Q: What is the target?

A: A glutaredoxin, a type of small redox protein, from an unclassified member of Candidatus Methanoperedenaceae. The structures and outcomes here all come from computation rather than experiment.

Q: The target sequence is: MVSVKLYSAQSCPFCAMARNFFKGAGVEFEDIDMSKDPDAAEEMVRKSGKMLIPQIEIGDTIIVGFDEEAIKRELGIDV

The starting minibinder is: SEEEEAERAFPAMVFHEGRPYTFLVRMEGDDLSARRLRPGEEESLDAYIEAFLRRAAGMSSRERSSMWRRVKDVVEEAFLEVLAQ

Predicted complex (target, then binder):
């Protein structure tokens, strides 16, 4: 099984869309809420080099943003 | 047209040096723009988010992906201006 991590915050509509997408698709994920965890935010930027959220780590790949087409491709989900 | 385009806005966020920066993204027809959220506007975010999520639910997955790519571009540009100040 591939790991899925969502780097997210409160008051973030694209983060809410990502959560809804994963729940609707039956994809297990770890929701990393950076609103109260600056160390997690620093780790995200260190890994991806990008500051925009959400960021979605699927295995060794990081997708910056809620790009559904890219996420489906990495998860192998048919469209 | 004498009809005004309804302004549609929603927040987008950047984390820099462990701290969040929130931008208000505006959709005016086919154009997107972003500016930093002003102090006091945090109280309006719930309404913006709720309205945005309703609109997004009516989009196809291709439309949402395309919108995100455009939002990423304008927010990154706006954040570079913040760093320049």
């Amino acid at each position: 099984m591939v790991s899925v991590k969502l780097y997210s915050a409160q008051s973030c509509p694209f983060c809410a869309m990502a959560r809804n997408f994963f729940k609707g698709a039956g994809v297990e994920f770890e929701d990393i809420d950076m609103s109260k965890d600056p160390d997690a935010a620093e780790e995200m930027v260190r890994k991806s080099g990008k500051m925009l959220i959400p960021q979605i780590e699927i295995g060794d790949t990081i997708i910056v943003g809620f790009d559904e087409e890219a996420i489906k491709r990495e998860l192998g989900i048919d469209v | 047209s004498e009809e005004e385009e309804a302004e549609r806005a929603f927040p987008a966020m950047v984390f820099h040096e462990g701290r969040p920066y929130t931008f208000l993204v505006r959709m005016e027809g086919d154009d997107l723009s972003a500016r930093r959220l002003r102090p006091g506007e945090e109280e309006s975010l719930d309404a913006y988010i709720e309205a945005f999520l309703r609109r997004a639910a009516g989009m196809s997955s291709r439309e949402r992906s395309s919108m995100w790519r455009r939002v990423k571009d304008v927010v990154e540009e706006a954040f570079l201006e913040v760093l320049a100040q």

Where do they meet?

A: Binder strand 1 pairs with the target's loop at M51 and I53. Binder helix 2 covers target P13 and M17, while helix 3 runs across target F14, L52 and V64 toward E68. Substitutions always refer to the binder.

Q: If F10M+I49V+A56V were made, would predicted binding suffer?

A: Yes, badly. Binder M10 loses the phenylalanine's contact with target F14, and the shorter V49 keeps target P13 but misses S11. Binder V56 still meets target M17. Thinner coverage of this patch may be the cost.

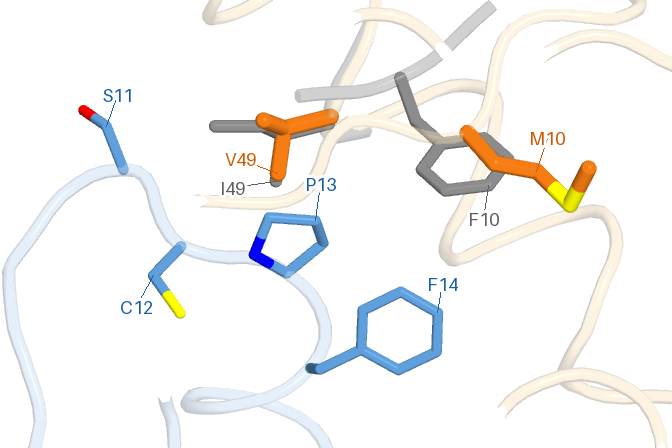
I49V and F10M beside target S11, P13 and F14, with old side chains gray, new ones orange and target residues blue. Throughout, dashed lines are the polar contacts of just the one model drawn; the discussion ignores those that don't recur across predictions.

Q: Is R62A+E76P predicted to bind more strongly or more weakly?

A: Neither; about equally. Binder R62 only grazes target E69 and binder E76 has no steady partner, so there is little contact to lose.

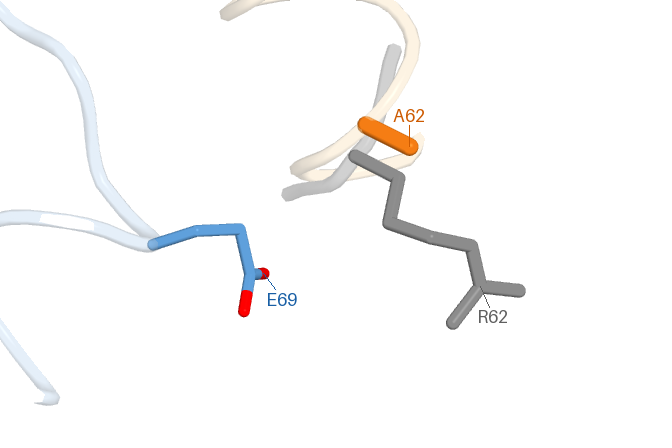
R62A near target E69.

Q: Does P11R+E17L+S65N impair predicted binding?

A: Yes, it does. Binder R11 adds a hydrogen bond to the backbone of target S11, N65 adds one to target D67, and position 17 stays marginal. These gains leave the decline unexplained.

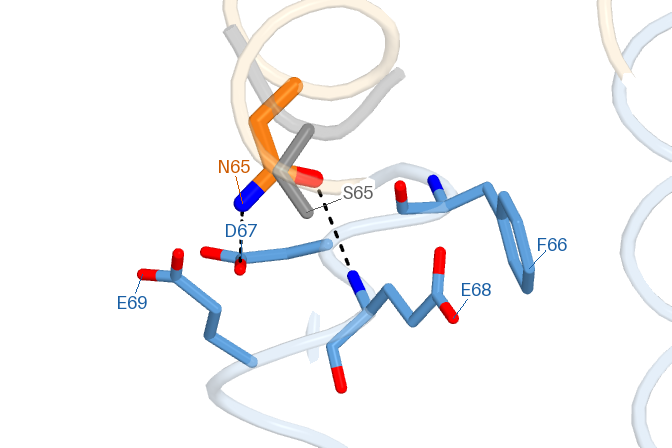
S65N beside target D67 and E68.

Q: F15K+H16Y+I49T: keep or toss?

A: Toss; predicted binding worsens sharply. Binder K15 brings a charge into the largely nonpolar pocket of target M34, A41 and I53, probably a poor match. Binder T49 also loses target S11, while Y16 retains target M51.

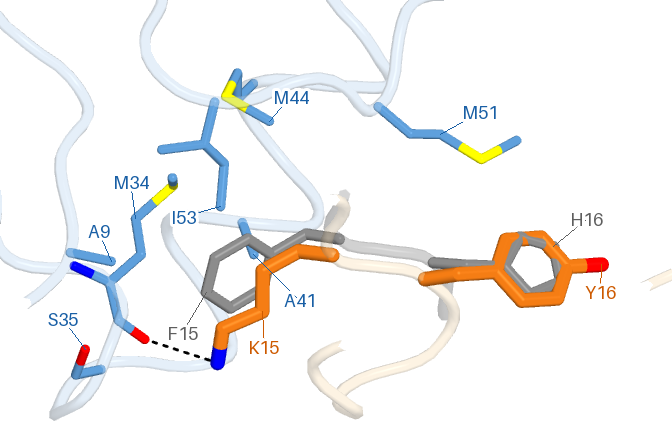
F15K and H16Y with target M34, A41, M51 and I53.

Q: Is predicted binding better after V14Y+R64H+E76V, or not?

A: Not; it's much worse. Binder H64 trades a salt bridge with target E68 for a hydrogen bond, and V76 only brushes target L52. Binder Y14 still meets target M51 and L52, but the neighboring backbone bond to target I53 disappears, so the bulky ring may disturb strand pairing.

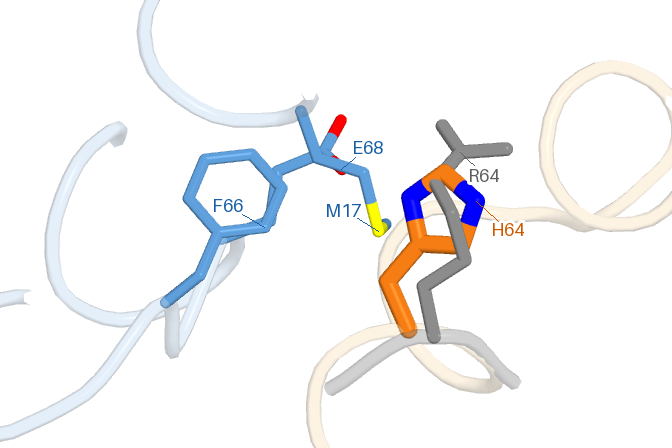
R64H beside target M17 and E68.

Q: Would P11L+F52Y+K72F hurt binding in the prediction?

A: Yes, severely. Binder L11 keeps target P13, and F72 extends to target K50 and V64. Binder Y52, however, loses target P13 and F14, suggesting that a hydroxyl fits poorly against those nonpolar side chains.

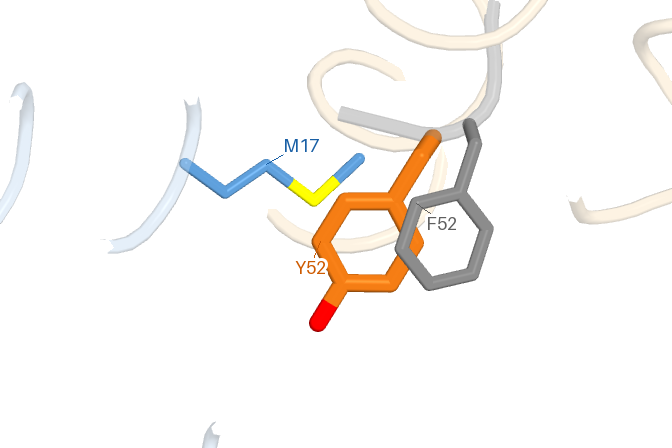
F52Y near target M17, with the old binder laid onto the new pose.

Q: Stronger or weaker predicted binding for F10I+F15L+R69M?

A: Neither, really. Binder I10 preserves contact with target F14, and M69 just skims target D67. Binder L15 fills less of the pocket but keeps target M34 and the backbone bond to M51, so a ring seems optional there.

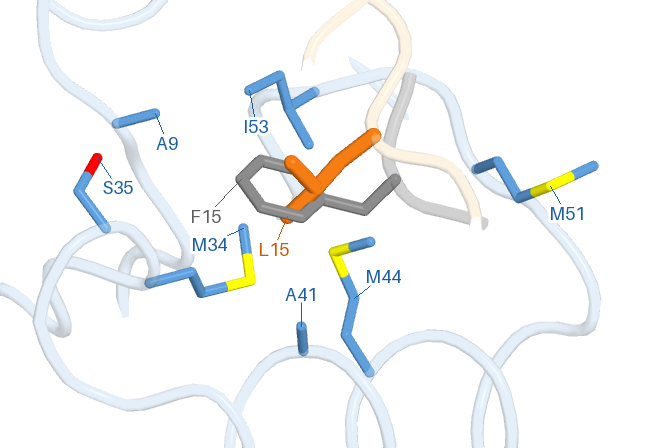
F15L among target A9, M34, A41 and I53.

Q: Is M13E+F15Y+E17D expected to impair binding?

A: Yes, binding is expected to weaken. Binder E13 loses target A9 and sets a charge against target I53. Binder Y15 keeps the phenylalanine's partners but adds a hydroxyl, and D17 drifts off target E42. Added polarity on the strand is a plausible cause.

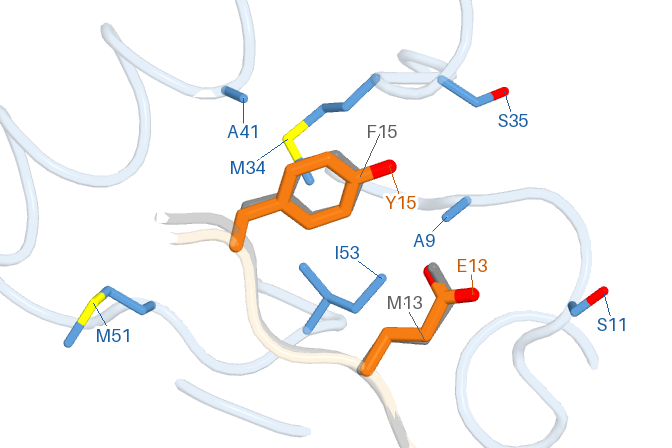
F15Y and M13E with target A9, M34 and I53.

Q: Keep or toss P11A+M13R+F15Y?

A: Toss; predicted binding falls steeply. Binder A11 nearly lets go of target P13, while Y15 holds the same partners. Binder R13 gains a hydrogen bond to the backbone of target Q10 but loses A9, and a positive charge may suit target I53 no better than a negative one.

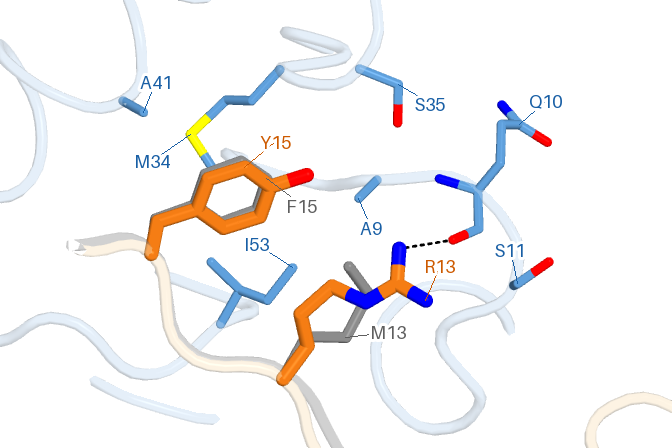
F15Y and M13R with target Q10, M34 and I53.

Q: Does the mutant E17R+R64K bind better in the prediction?

A: No, about the same. Binder K64 reproduces the arginine's contact with target M17 and its salt bridge to E68. Binder R17 remains at the fringe, by target E42.

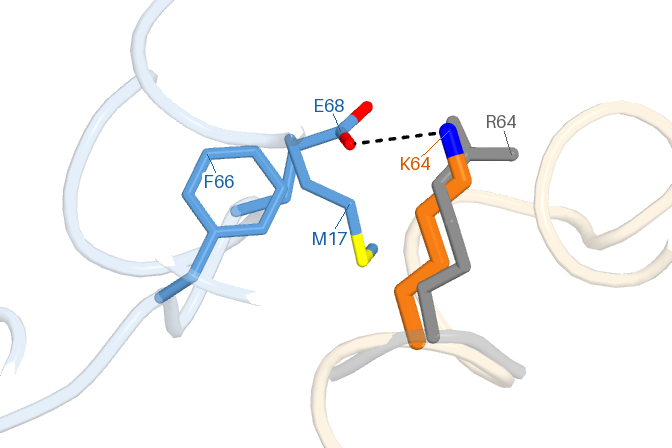
R64K beside target M17 and E68.

Q: If V14L+I49K+W68F were made, would predicted binding suffer?

A: No, it would improve, making this the running best. Binder F68 gives up a hydrogen bond to the backbone of target V64 but adds L52 and I53 to its nonpolar partners. The long binder K49 lies along target S11, C12 and P13 and bonds to the backbone of Q10. Binder L14 keeps target M51 and L52. Closer fit may explain the gain, though no substitution can claim it alone.

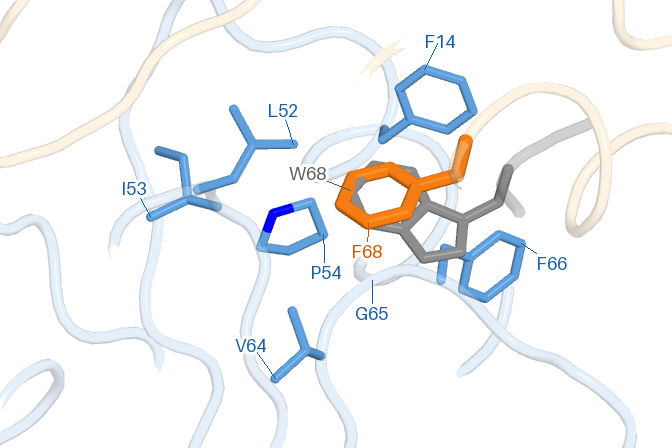
W68F among target F14, L52, I53, P54 and V64.

Q: On that new background, is M13I+R64Q predicted stronger or weaker?

A: Stronger, and it becomes the running best. Binder I13 stays nonpolar, exchanging target A9 for C12 while keeping its contact and backbone bond with I53. Binder Q64 retains target M17 without the salt bridge to E68, which therefore looks dispensable. Binder K49 also loses its bond to target Q10.

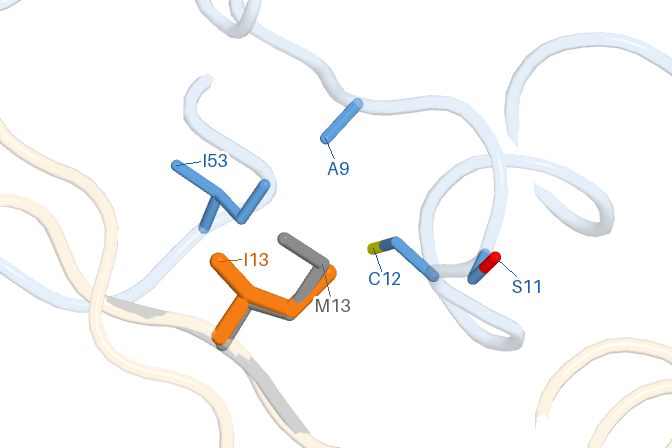
M13I beside target A9, C12 and I53.

Q: Does F15I+D46S impair predicted binding?

A: No, it is left about intact. Binder I15 trades target A9 and I53 for M44 and V45, apparently another adequate way to fill the pocket. Binder S46 drops the aspartate's hydrogen bond to target S11 at no evident cost.

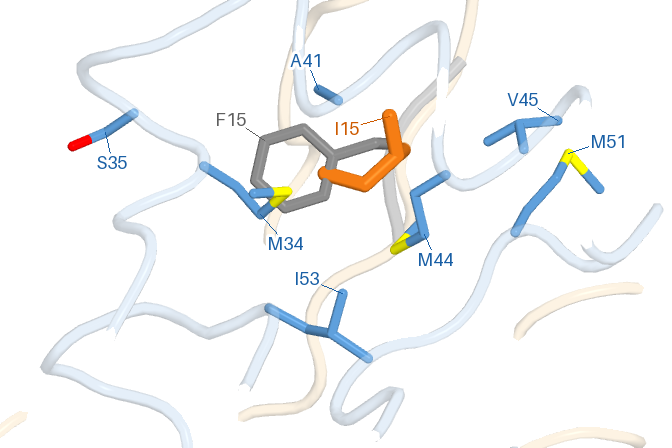
F15I among target M34, A41, M44 and V45.

Q: F15I+M67I: keep or toss?

A: Either; predicted binding hardly changes, so the running best stays. Binder I15 takes the same alternative seat, and I67 meets target F14 as methionine does. Both positions seem to accept another sizable nonpolar side chain.

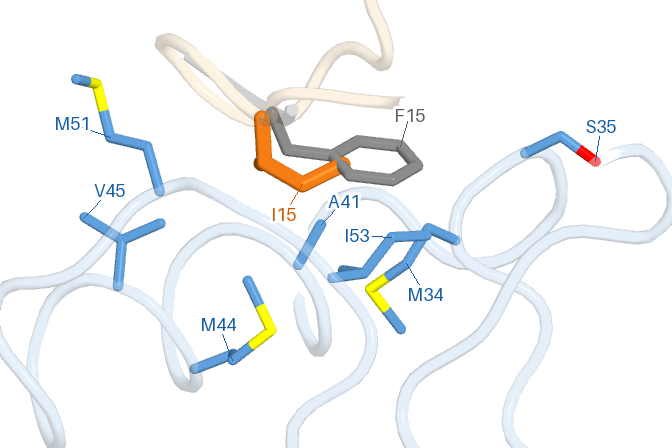
F15I with target M34, M44, V45 and I53.

Q: Is predicted binding better after G18D+F68M+F79L?

A: No, far worse. Binder D18 bonds to the backbone of target E42 but brings like charges together. Binder M68 loses target I53 and V64, while L79 keeps target M51. Repulsion and a less complete fit could both contribute.

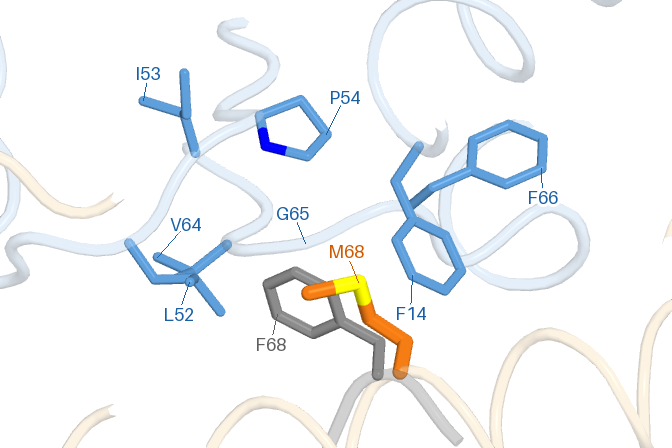
F68M among target F14, L52, I53 and V64.

Q: Would predicted binding suffer with F15A+M67F+F68V?

A: Yes, greatly. Binder A15 keeps only its backbone bond to target M51, and V68 loses target L52, I53 and V64. Binder F67 still meets target F14. Underfilling these two nonpolar sites is the likely cause.

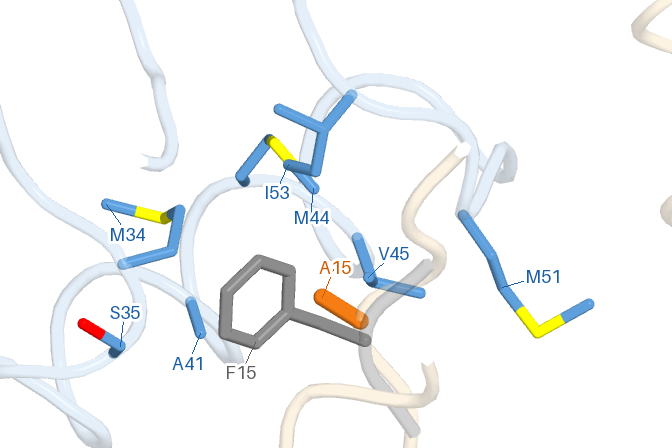
F15A with target M34, A41, M51 and I53.

Q: Pick the word for F15G+F52Y's predicted binding: stronger or weaker?

A: Weaker, by a lot. Binder G15 preserves the backbone bond to target M51 but has no side chain for the pocket, so strand pairing alone seems insufficient. Binder Y52 keeps target P13 and F14 this time, and its share of the loss is unclear.

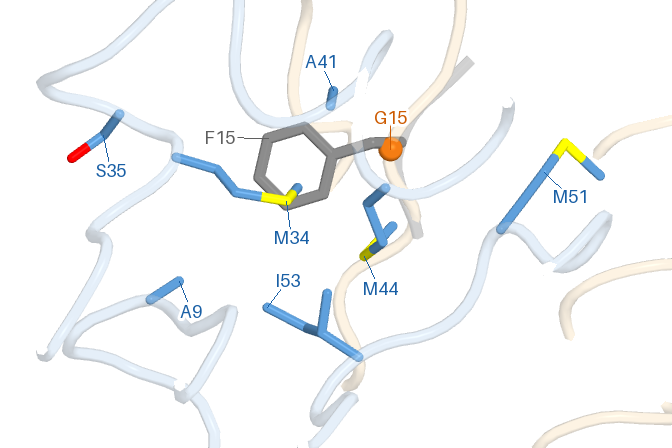
F15G with target A9, M34, A41 and I53.

Q: Does E2P+S65A+V71A impair predicted binding?

A: No, it improves it, giving a new running best. Binder P2 has no steady target contact, A65 rests against target D67 as serine does, and A71 gives up a faint touch on target F14. Elsewhere, binder F10 gains target F14 and binder F68 gains target P54. The substituted residues' own contacts don't explain the improvement.

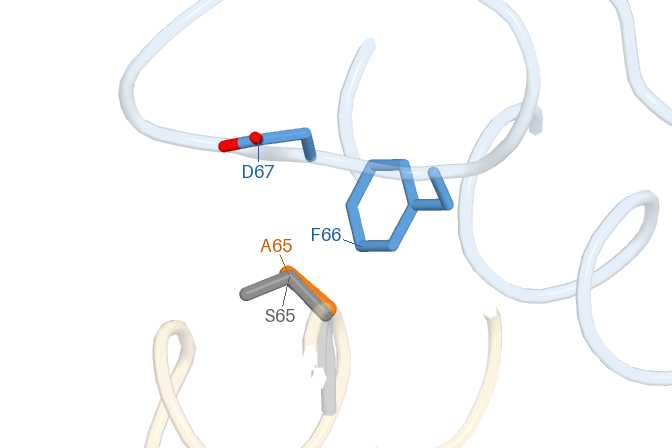
S65A beside target F66 and D67.

Q: I13T+F15Y+F79L: keep or toss?

A: Toss; predicted binding worsens. Binder T13 loses target C12, Y15 loses target A9, and L79 still meets target M51. Both backbone bonds survive, so the new hydroxyls on the strand may be responsible.

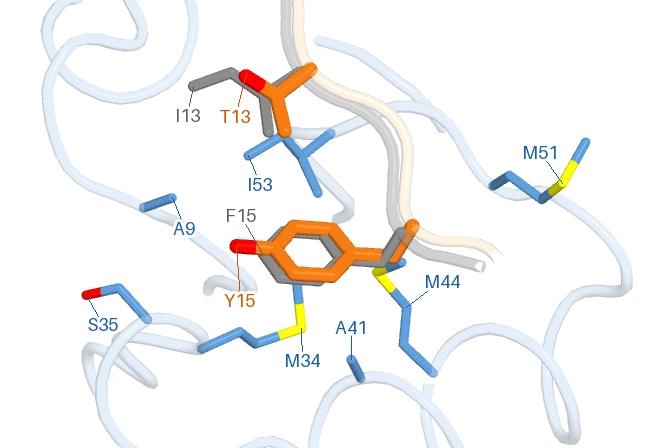
F15Y and I13T with target A9, M34 and I53.

Q: Which design comes out best overall?

A: The one carrying V14L+I49K+W68F, M13I+R64Q and E2P+S65A+V71A. Its modelled interface is confident, and it is predicted to bind far better than the start.

Its sequence is: SPEEEAERAFPAILFHEGRPYTFLVRMEGDDLSARRLRPGEEESLDAYKEAFLRRAAGMSSREQASMFRRAKDVVEEAFLEVLAQ

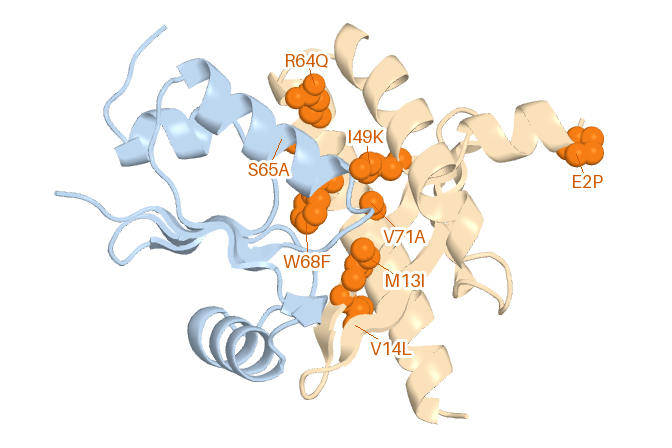
The whole final complex, with the target pale blue, the binder pale orange and side chains that differ from the start as orange spheres.

Q: What does this target want from a binder?

A: The predictions favor a paired strand surrounded by well-fitted nonpolar side chains, though mutants with several substitutions make each preference an inference. Binder positions 13 and 15 bond to the backbone of target I53 and M51, with leucine at 14 between them. Position 13 does best with isoleucine. Position 15 needs nonpolar bulk against target M34: phenylalanine, isoleucine or leucine.

On the helices, the predictions favor phenylalanine at binder 68, between target F14, L52 and V64, and at binder 52, over target P13 and F14. A long side chain such as lysine suits binder 49, along target S11 to P13. Near target M17 and D67, neutral Q64 and A65 serve the binder well, with no salt bridge required.

They argue against charges or hydroxyls at binder 13 and 15, tiny residues at 15, methionine or valine at 68, short side chains at 49, tyrosine at 14 or 52, replacing binder P11, and an acid at binder 18 beside target E42. Extra hydrogen bonds appear to be a poor substitute for close nonpolar fit.